# Antibody substitutions against the UPF0102 protein KT71_10337

The target is KT71_10337, a UPF0102 protein from Gammaproteobacteria, and the sequence used may be one domain of it. The site combines a helical surface with neighbouring loops and a little strand.

Target sequence: MVSGDDFEARSAALLKSYGLRILDTQYRCKAGEIDIIACDEHHLLFVEVRARRHRSHGGAAASVNRAKQCRIARCAAYFLNRHPQWCHLPCRFDVIAWEPGCAGQSFEARWIQAAFIT

Starting antibody Fv: VH: QVQLVQSGAEVKKPGASVKVSCKAFGYTFTSSYIHWVRQAPGQGLEWVGWIYPGSGETNYAQKFQGRVTMTRDTSISTAYMELSRLRSDDTAVYYCARLLQDEKLPAIWGQGTMVTVSS VL: DIQMTQSPSSVSASVGDRVTIACRASESYFYIVNWYQQRPGKAPQLLIYANSHLASGVPSRFSGSGSGTDFTLTINSLQPEDFATYYCQQKLFYPYTFGGGTKLEIK

Folding the sequences together gives this model.
Amino acid sequence: MVSGDDFEARSAALLKSYGLRILDTQYRCKAGEIDIIACDEHHLLFVEVRARRHRSHGGAAASVNRAKQCRIARCAAYFLNRHPQWCHLPCRFDVIAWEPGCAGQSFEARWIQAAFIT
Amino acid sequence: QVQLVQSGAEVKKPGASVKVSCKAFGYTFTSSYIHWVRQAPGQGLEWVGWIYPGSGETNYAQKFQGRVTMTRDTSISTAYMELSRLRSDDTAVYYCARLLQDEKLPAIWGQGTMVTVSS
Amino acid sequence: DIQMTQSPSSVSASVGDRVTIACRASESYFYIVNWYQQRPGKAPQLLIYANSHLASGVPSRFSGSGSGTDFTLTINSLQPEDFATYYCQQKLFYPYTFGGGTKLEIK
């Protein structure tokens, strides 16, 4: 199966399959947008979902430039200011990267935990 | 009702280790992070790290990596911080705290434990 | 590590005064900042969390503001019990660094 425009929904399902609770998707504020906000018992996760046309090596997290990291962090701070009930949890910034598999027709997820701002 | 009670003051020689305890009362110990924060005499606050008692997971400031170990004993609702290879600039009051506000559980601090490192 | 710079390092003020304490992060991210009060000889106590929310039992004369890298604690109409040292702290990125403190002294 190939889904070119449904990777955010697939990422949310992946996170749920690992026991995370989805708090919001496509969270928008005037400071930016966060694709998925999720939590487990230990962390509040701000997740960037990416899809790539060809496979990448382990540097996918490094490709999130400083400006994008700043916008994500800004939006995360805005979320926490408006939802202070989550401020007790440590925050983590993750990337879920969808890349073609070896056969080239299906996409595989790479979940990169603590991808930036660590 | 809700409180964190720490072990008493310690005097140590350089090169020794110290283990400070922090006993929780009045809440579910396994459900909240315990942070450790120190304060040298006349100085500001310095974050050392946290432990999550439910899992035993820890996170240490890089400055303390390799010298600090945080543990807990859930059967007696007690967290521990051990600092090894002590030196004089480790002289400080060490606090345990539920540092960050939770809507259901207010932030609370232990009374602090003075650790003095002198030759 | 993110450095949190507080200013001023100390301030003298009188009961009834308005005092403003600043806190700035060293890197151009956006932060969540807490403020703590420490009276002499006591453990710190949480005063403000998530930039602007009062902790339980904190009087309304305290307020927090700011966003991005610049944050402010304001105390309106100082009371005798407010003479203490104040610390900011960011919690978004490890390590959860504190500012250097601002000592508020009676004039």

Numbering runs sequentially along each chain, and antibody residues are marked heavy or light. All structures and outcomes here come from computational prediction, and none has been tested experimentally. Each design makes one substitution in the incumbent, the best design so far.

## Light A50T

Light Ala50, in CDR-L2, hydrogen-bonds through its backbone to target Asn81. What happens with threonine here?

The predicted loss is large, and the antibody can no longer be placed confidently on the target. A branched side chain may not fit where the backbone comes so close.

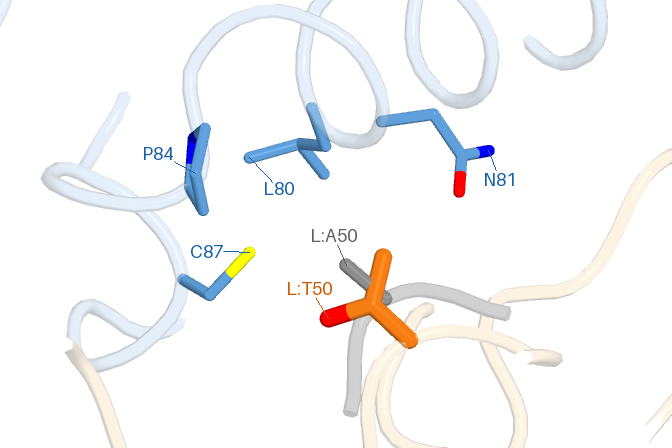
Light A50T, with the old side chain gray, the new one orange, and target Leu80, Asn81, Pro84 and Cys87 blue. Each close-up shows one of several predicted models, with close polar atoms joined by dashes; the description keeps to bonds found in a majority of the models.

## Light N51R

Light Asn51 only grazes target Asn81. How does arginine fare in its place?

It gives a poorer predicted binder with no reliable binding arrangement. Arginine's length or charge may be responsible, though the faint original contact explains little.

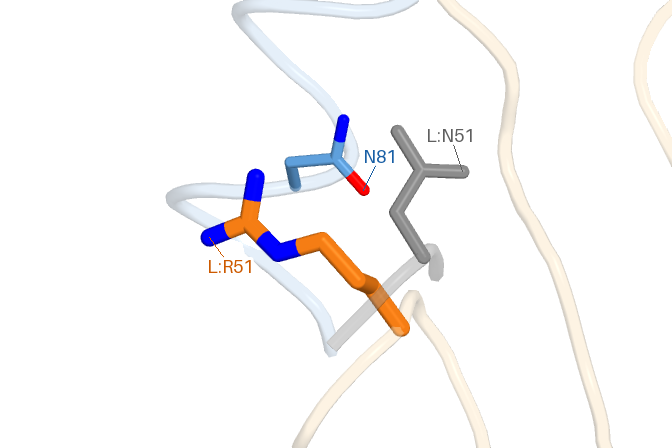
Light N51R beside target Asn81.

## Heavy D102E

Heavy Asp102, in CDR-H3, rests against target His88. Does lengthening it to glutamate matter?

The substitution is predicted to be tolerated, and the incumbent stays. Glutamate keeps both the charge and the contact, apparently with room for its extra methylene.

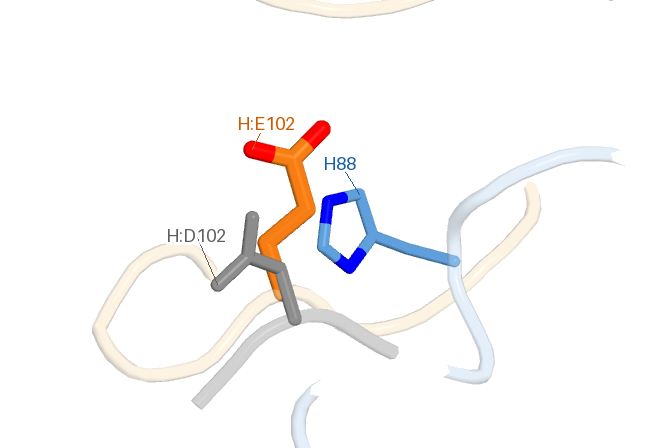
Heavy D102E beside target His88.

## Heavy Y52R

Heavy Tyr52, in CDR-H2, lies against target His42. What does arginine do here?

Predicted binding is about the same, so tyrosine stays. Arginine keeps the contact and adds a hydrogen bond to that histidine, which may only repay the cost of ordering a flexible side chain.

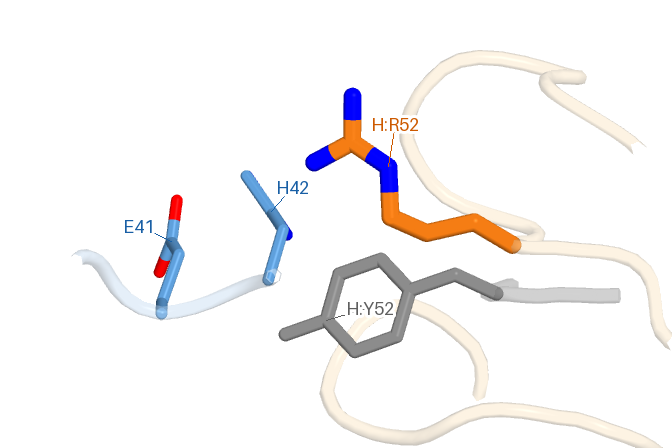
Heavy Y52R near target Glu41 and His42.

## Light I32M

Light Ile32, in CDR-L1, sits against the helical target residues Ala77, Leu80 and Asn81. How does methionine compare?

It is predicted to be severely damaging, and no dependable model of the complex emerges. Both residues are hydrophobic, so isoleucine's compact, branched shape probably matters.

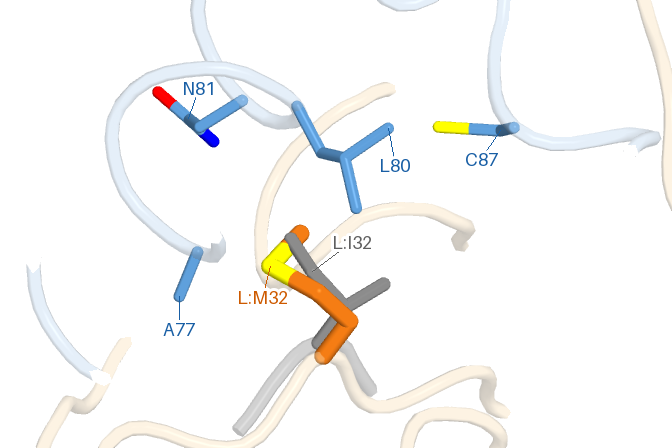
Light I32M among target Ala77, Leu80, Asn81 and Cys87.

## Heavy D102S

What follows when heavy Asp102, which contacts target His88, becomes a small, neutral serine?

The prediction hardly moves, and aspartate is retained. Serine only brushes target Gln85 and His88, while light Lys91 loses its packing against target Cys87. The negative charge appears dispensable.

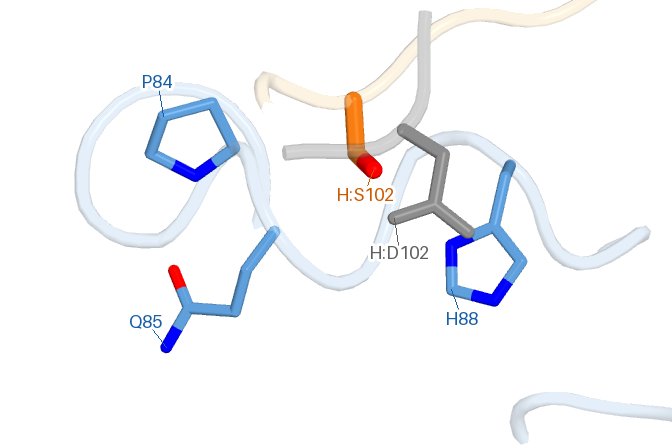
Heavy D102S near target Pro84, Gln85 and His88.

## Heavy E103Y

Heavy Glu103 leans on target Gln85. What is the effect of tyrosine?

There is neither a predicted gain nor a loss, and the incumbent stands. The ring scarcely reaches that glutamine, suggesting that the original contact contributes little.

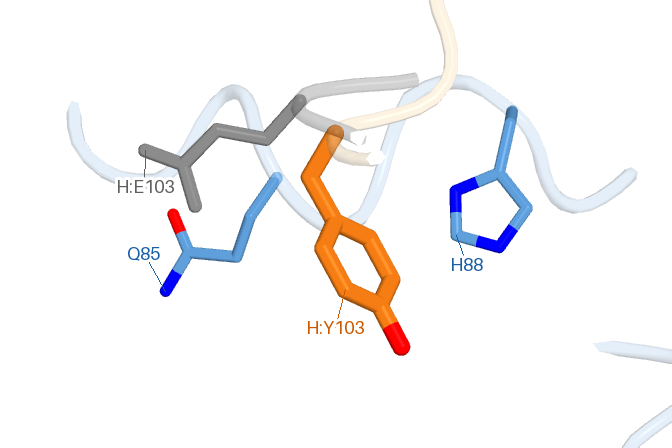
Heavy E103Y near target Gln85 and His88.

## Heavy L100F

Heavy Leu100, in CDR-H3, meets the target loop at His88. How does phenylalanine do?

This design is a better predicted binder and becomes the incumbent. Phenylalanine keeps the histidine contact, perhaps offering a flatter surface for that ring. Elsewhere, light Tyr94 gains contact with target Thr118, and light Lys91 loses packing against target Cys87.

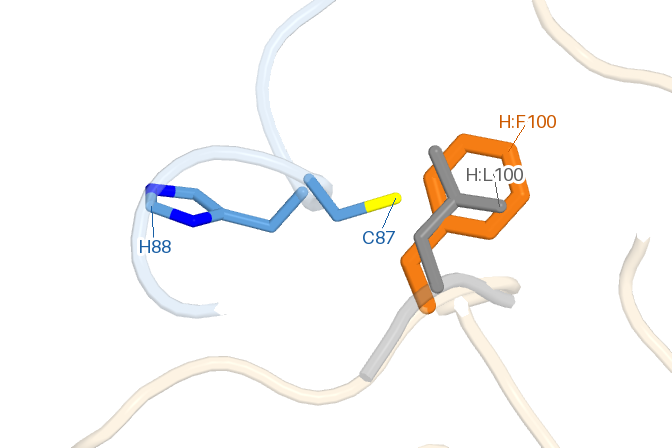
Heavy L100F beside target Cys87 and His88.

## Light A50Y

Light Ala50 now touches target Cys87 as well as bonding to target Asn81. What if it becomes tyrosine?

A large predicted loss follows, leaving the antibody's placement uncertain. As with threonine, the likely cause is too much bulk in a tight space.

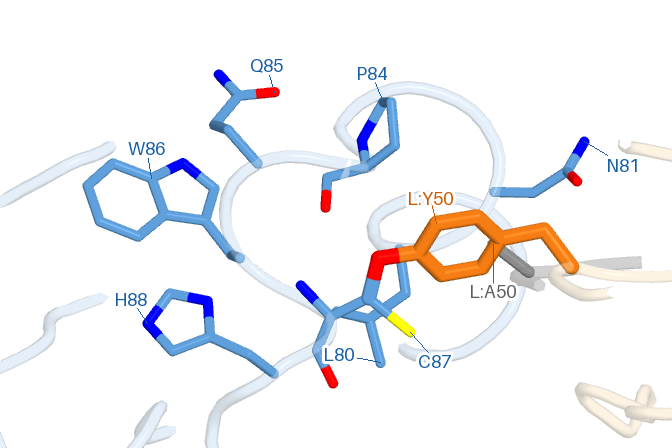
Light A50Y with target Leu80, Asn81 and Pro84 through His88.

## Light Y96L

Light Tyr96, in CDR-L3, makes marginal contact with target Pro90 and Cys91. Does leucine change anything?

The substitution is predicted to be damaging. Leucine makes no consistent target contact, and may also lack support that tyrosine gives to nearby antibody loops.

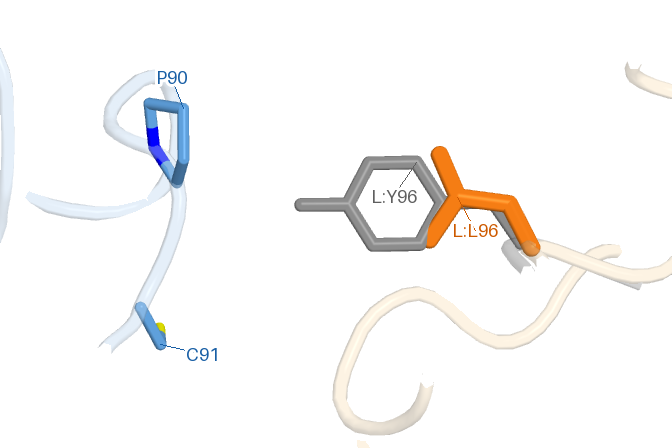
Light Y96L near target Pro90 and Cys91.

## Light I32Y

How does tyrosine serve in place of light Ile32, against target Ala77, Leu80 and Asn81?

The design is a far poorer predicted binder, with no convincing docked arrangement. The ring is probably the wrong shape for this helical patch.

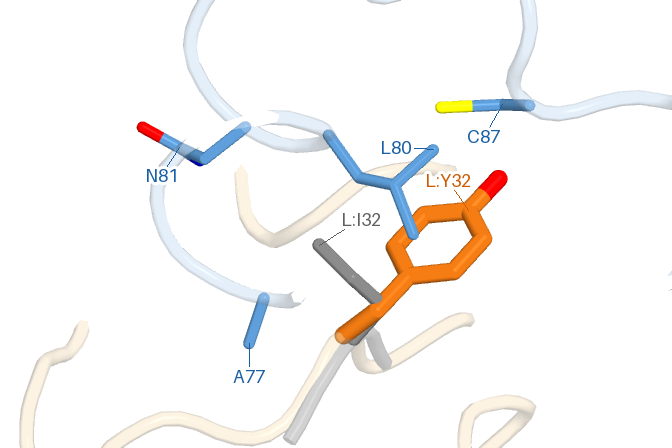
Light I32Y among target Ala77, Leu80, Asn81 and Cys87.

## Light L92V

Light Leu92, in CDR-L3, touches target Ala73 in a helix and target Cys91 and Phe93 in a strand. What does valine bring?

It brings a predicted loss. Valine gives up those contacts and only skims target Ile117, while light Tyr94 loses target Thr118. The shorter side chain seems unable to span this hydrophobic patch.

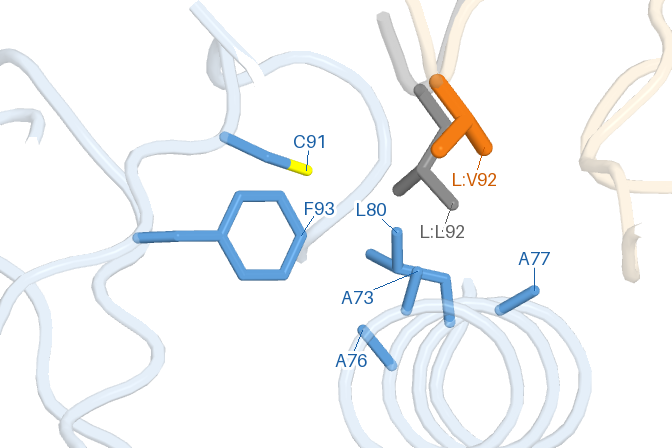
Light L92V with target Ala73, Ala76, Ala77, Leu80, Cys91 and Phe93.

## Light I32N

Light Ile32 contacts target Ala77, Leu80 and Asn81. How does the similarly sized, polar asparagine fare?

Predicted binding falls sharply, and the complex cannot be modelled with confidence. Together with methionine and tyrosine, this suggests that the position needs both nonpolar character and a particular shape.

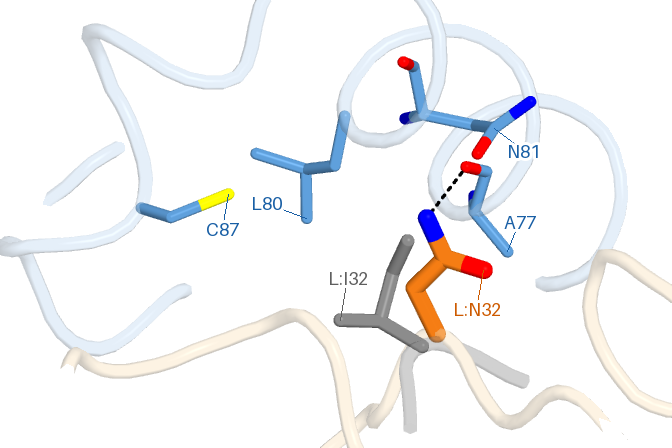
Light I32N among target Ala77, Leu80, Asn81 and Cys87.

## Light Y96F

Light Tyr96 lies just within reach of target Pro90 and Cys91. What happens when phenylalanine removes its hydroxyl?

The result is a poorer predicted binder. The ring grazes only the proline, and contacts shift widely. Heavy Trp50, heavy Tyr52 and light Tyr29 gain target His43, Glu41 and Gln69, respectively, while light Ile32, Ala50 and Tyr94 lose target Asn81, Cys87 and Thr118. Leucine also lacks the hydroxyl, so that group may help seat the antibody.

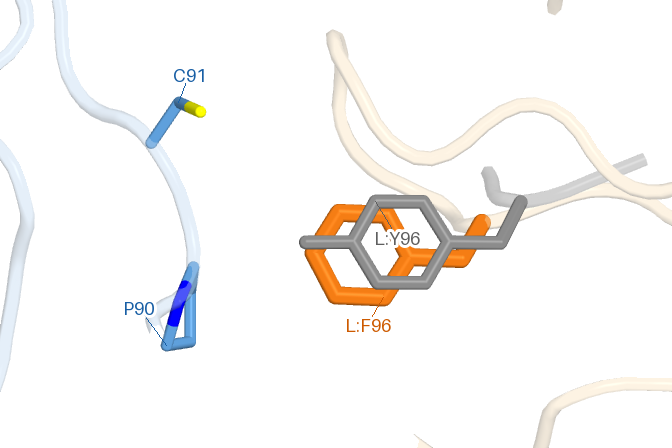
Light Y96F near target Pro90 and Cys91.

## Heavy Q101P

Heavy Gln101, in CDR-H3, has only glancing contact with target His88. What does proline do?

Proline is predicted to be advantageous and joins heavy Phe100 in the incumbent. Its contact is just as faint, and light Ala50 loses target Cys87, so contacts do not explain the gain. Proline may restrain the loop in a useful shape.

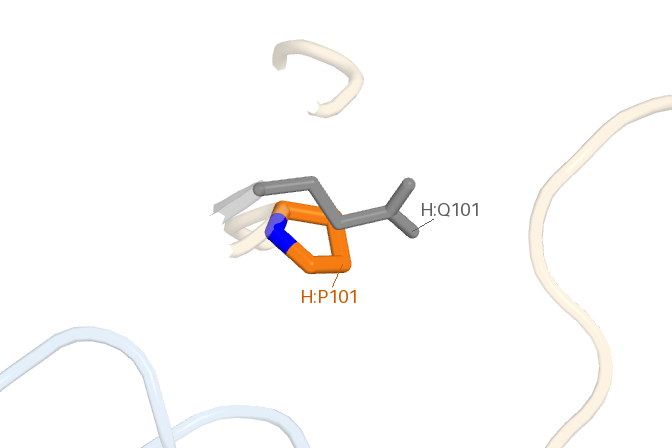
Heavy Q101P, with no target residue close enough to be drawn.

## Light K91Y

Light Lys91, in CDR-L3, hydrogen-bonds to the backbone of target Cys87 and Leu89 and lies against that cysteine. How does tyrosine compare?

It yields a predicted gain and is carried forward. Tyrosine keeps the cysteine contact without either hydrogen bond. Light Tyr29 gains packing against target Arg66, while light Ile32 loses target Ala77. A ring may be less costly to bury here than a charge.

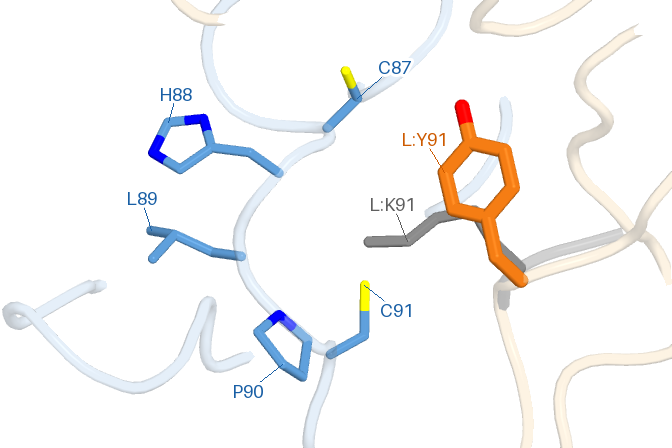
Light K91Y beside target Cys87 through Cys91.

## Heavy P101Y

Heavy Pro101 lightly brushes target Cys87 and His88. What follows if it becomes tyrosine?

The substitution is predicted to be damaging, so proline stays. Tyrosine makes only slight contact with target Pro84, Cys87 and His88. Light Glu27 gains a salt bridge to target Arg66, but heavy Phe100 and light Tyr49 lose target Cys87, and heavy Glu103 loses target Gln85. This fits a role for proline in shaping the loop.

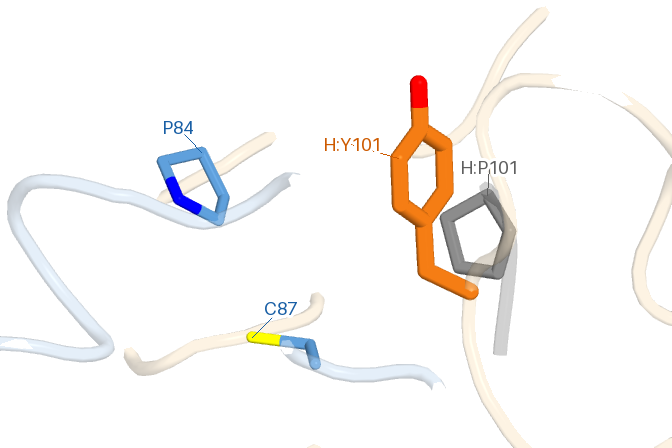
Heavy P101Y near target Pro84 and Cys87.

## Heavy L100F, heavy Q101P and light K91Y together

The best design in the series carries these three substitutions. It is a far better predicted binder than the start, and its interface is modelled with moderate confidence.

Final sequence: VH: QVQLVQSGAEVKKPGASVKVSCKAFGYTFTSSYIHWVRQAPGQGLEWVGWIYPGSGETNYAQKFQGRVTMTRDTSISTAYMELSRLRSDDTAVYYCARLFPDEKLPAIWGQGTMVTVSS VL: DIQMTQSPSSVSASVGDRVTIACRASESYFYIVNWYQQRPGKAPQLLIYANSHLASGVPSRFSGSGSGTDFTLTINSLQPEDFATYYCQQYLFYPYTFGGGTKLEIK

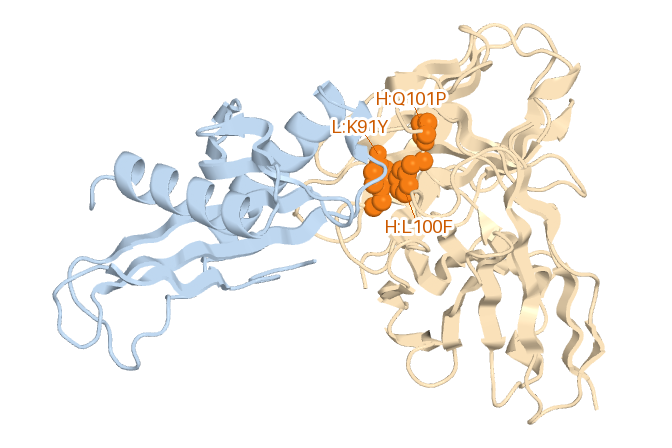
The whole final complex, with the target pale blue, the antibody pale orange and side chains that differ from the start as orange spheres.

## What this target wants from a binder

The predictions favor closely fitted nonpolar side chains on the light chain: isoleucine at 32 against target Leu80, a small alanine at 50 beside target Asn81, and leucine at 92 reaching target Ala73, Cys91 and Phe93. Around target Cys87 and His88, they favor aromatic rings at heavy 100 and light 91. Proline at heavy 101 and tyrosine at light 96 are preferred despite little direct contact.

Heavy 52, 102 and 103 accept the substitutions tried without predicted benefit. Other contacts, including those of heavy Tyr33 and light Tyr29, Phe30 and Phe93, remain untested.

The predictions argue most strongly against enlarging light Ala50 or replacing light Ile32. They also disfavor arginine at light 51, shortening light Leu92, removing the hydroxyl of light Tyr96, and exchanging heavy Pro101 for tyrosine.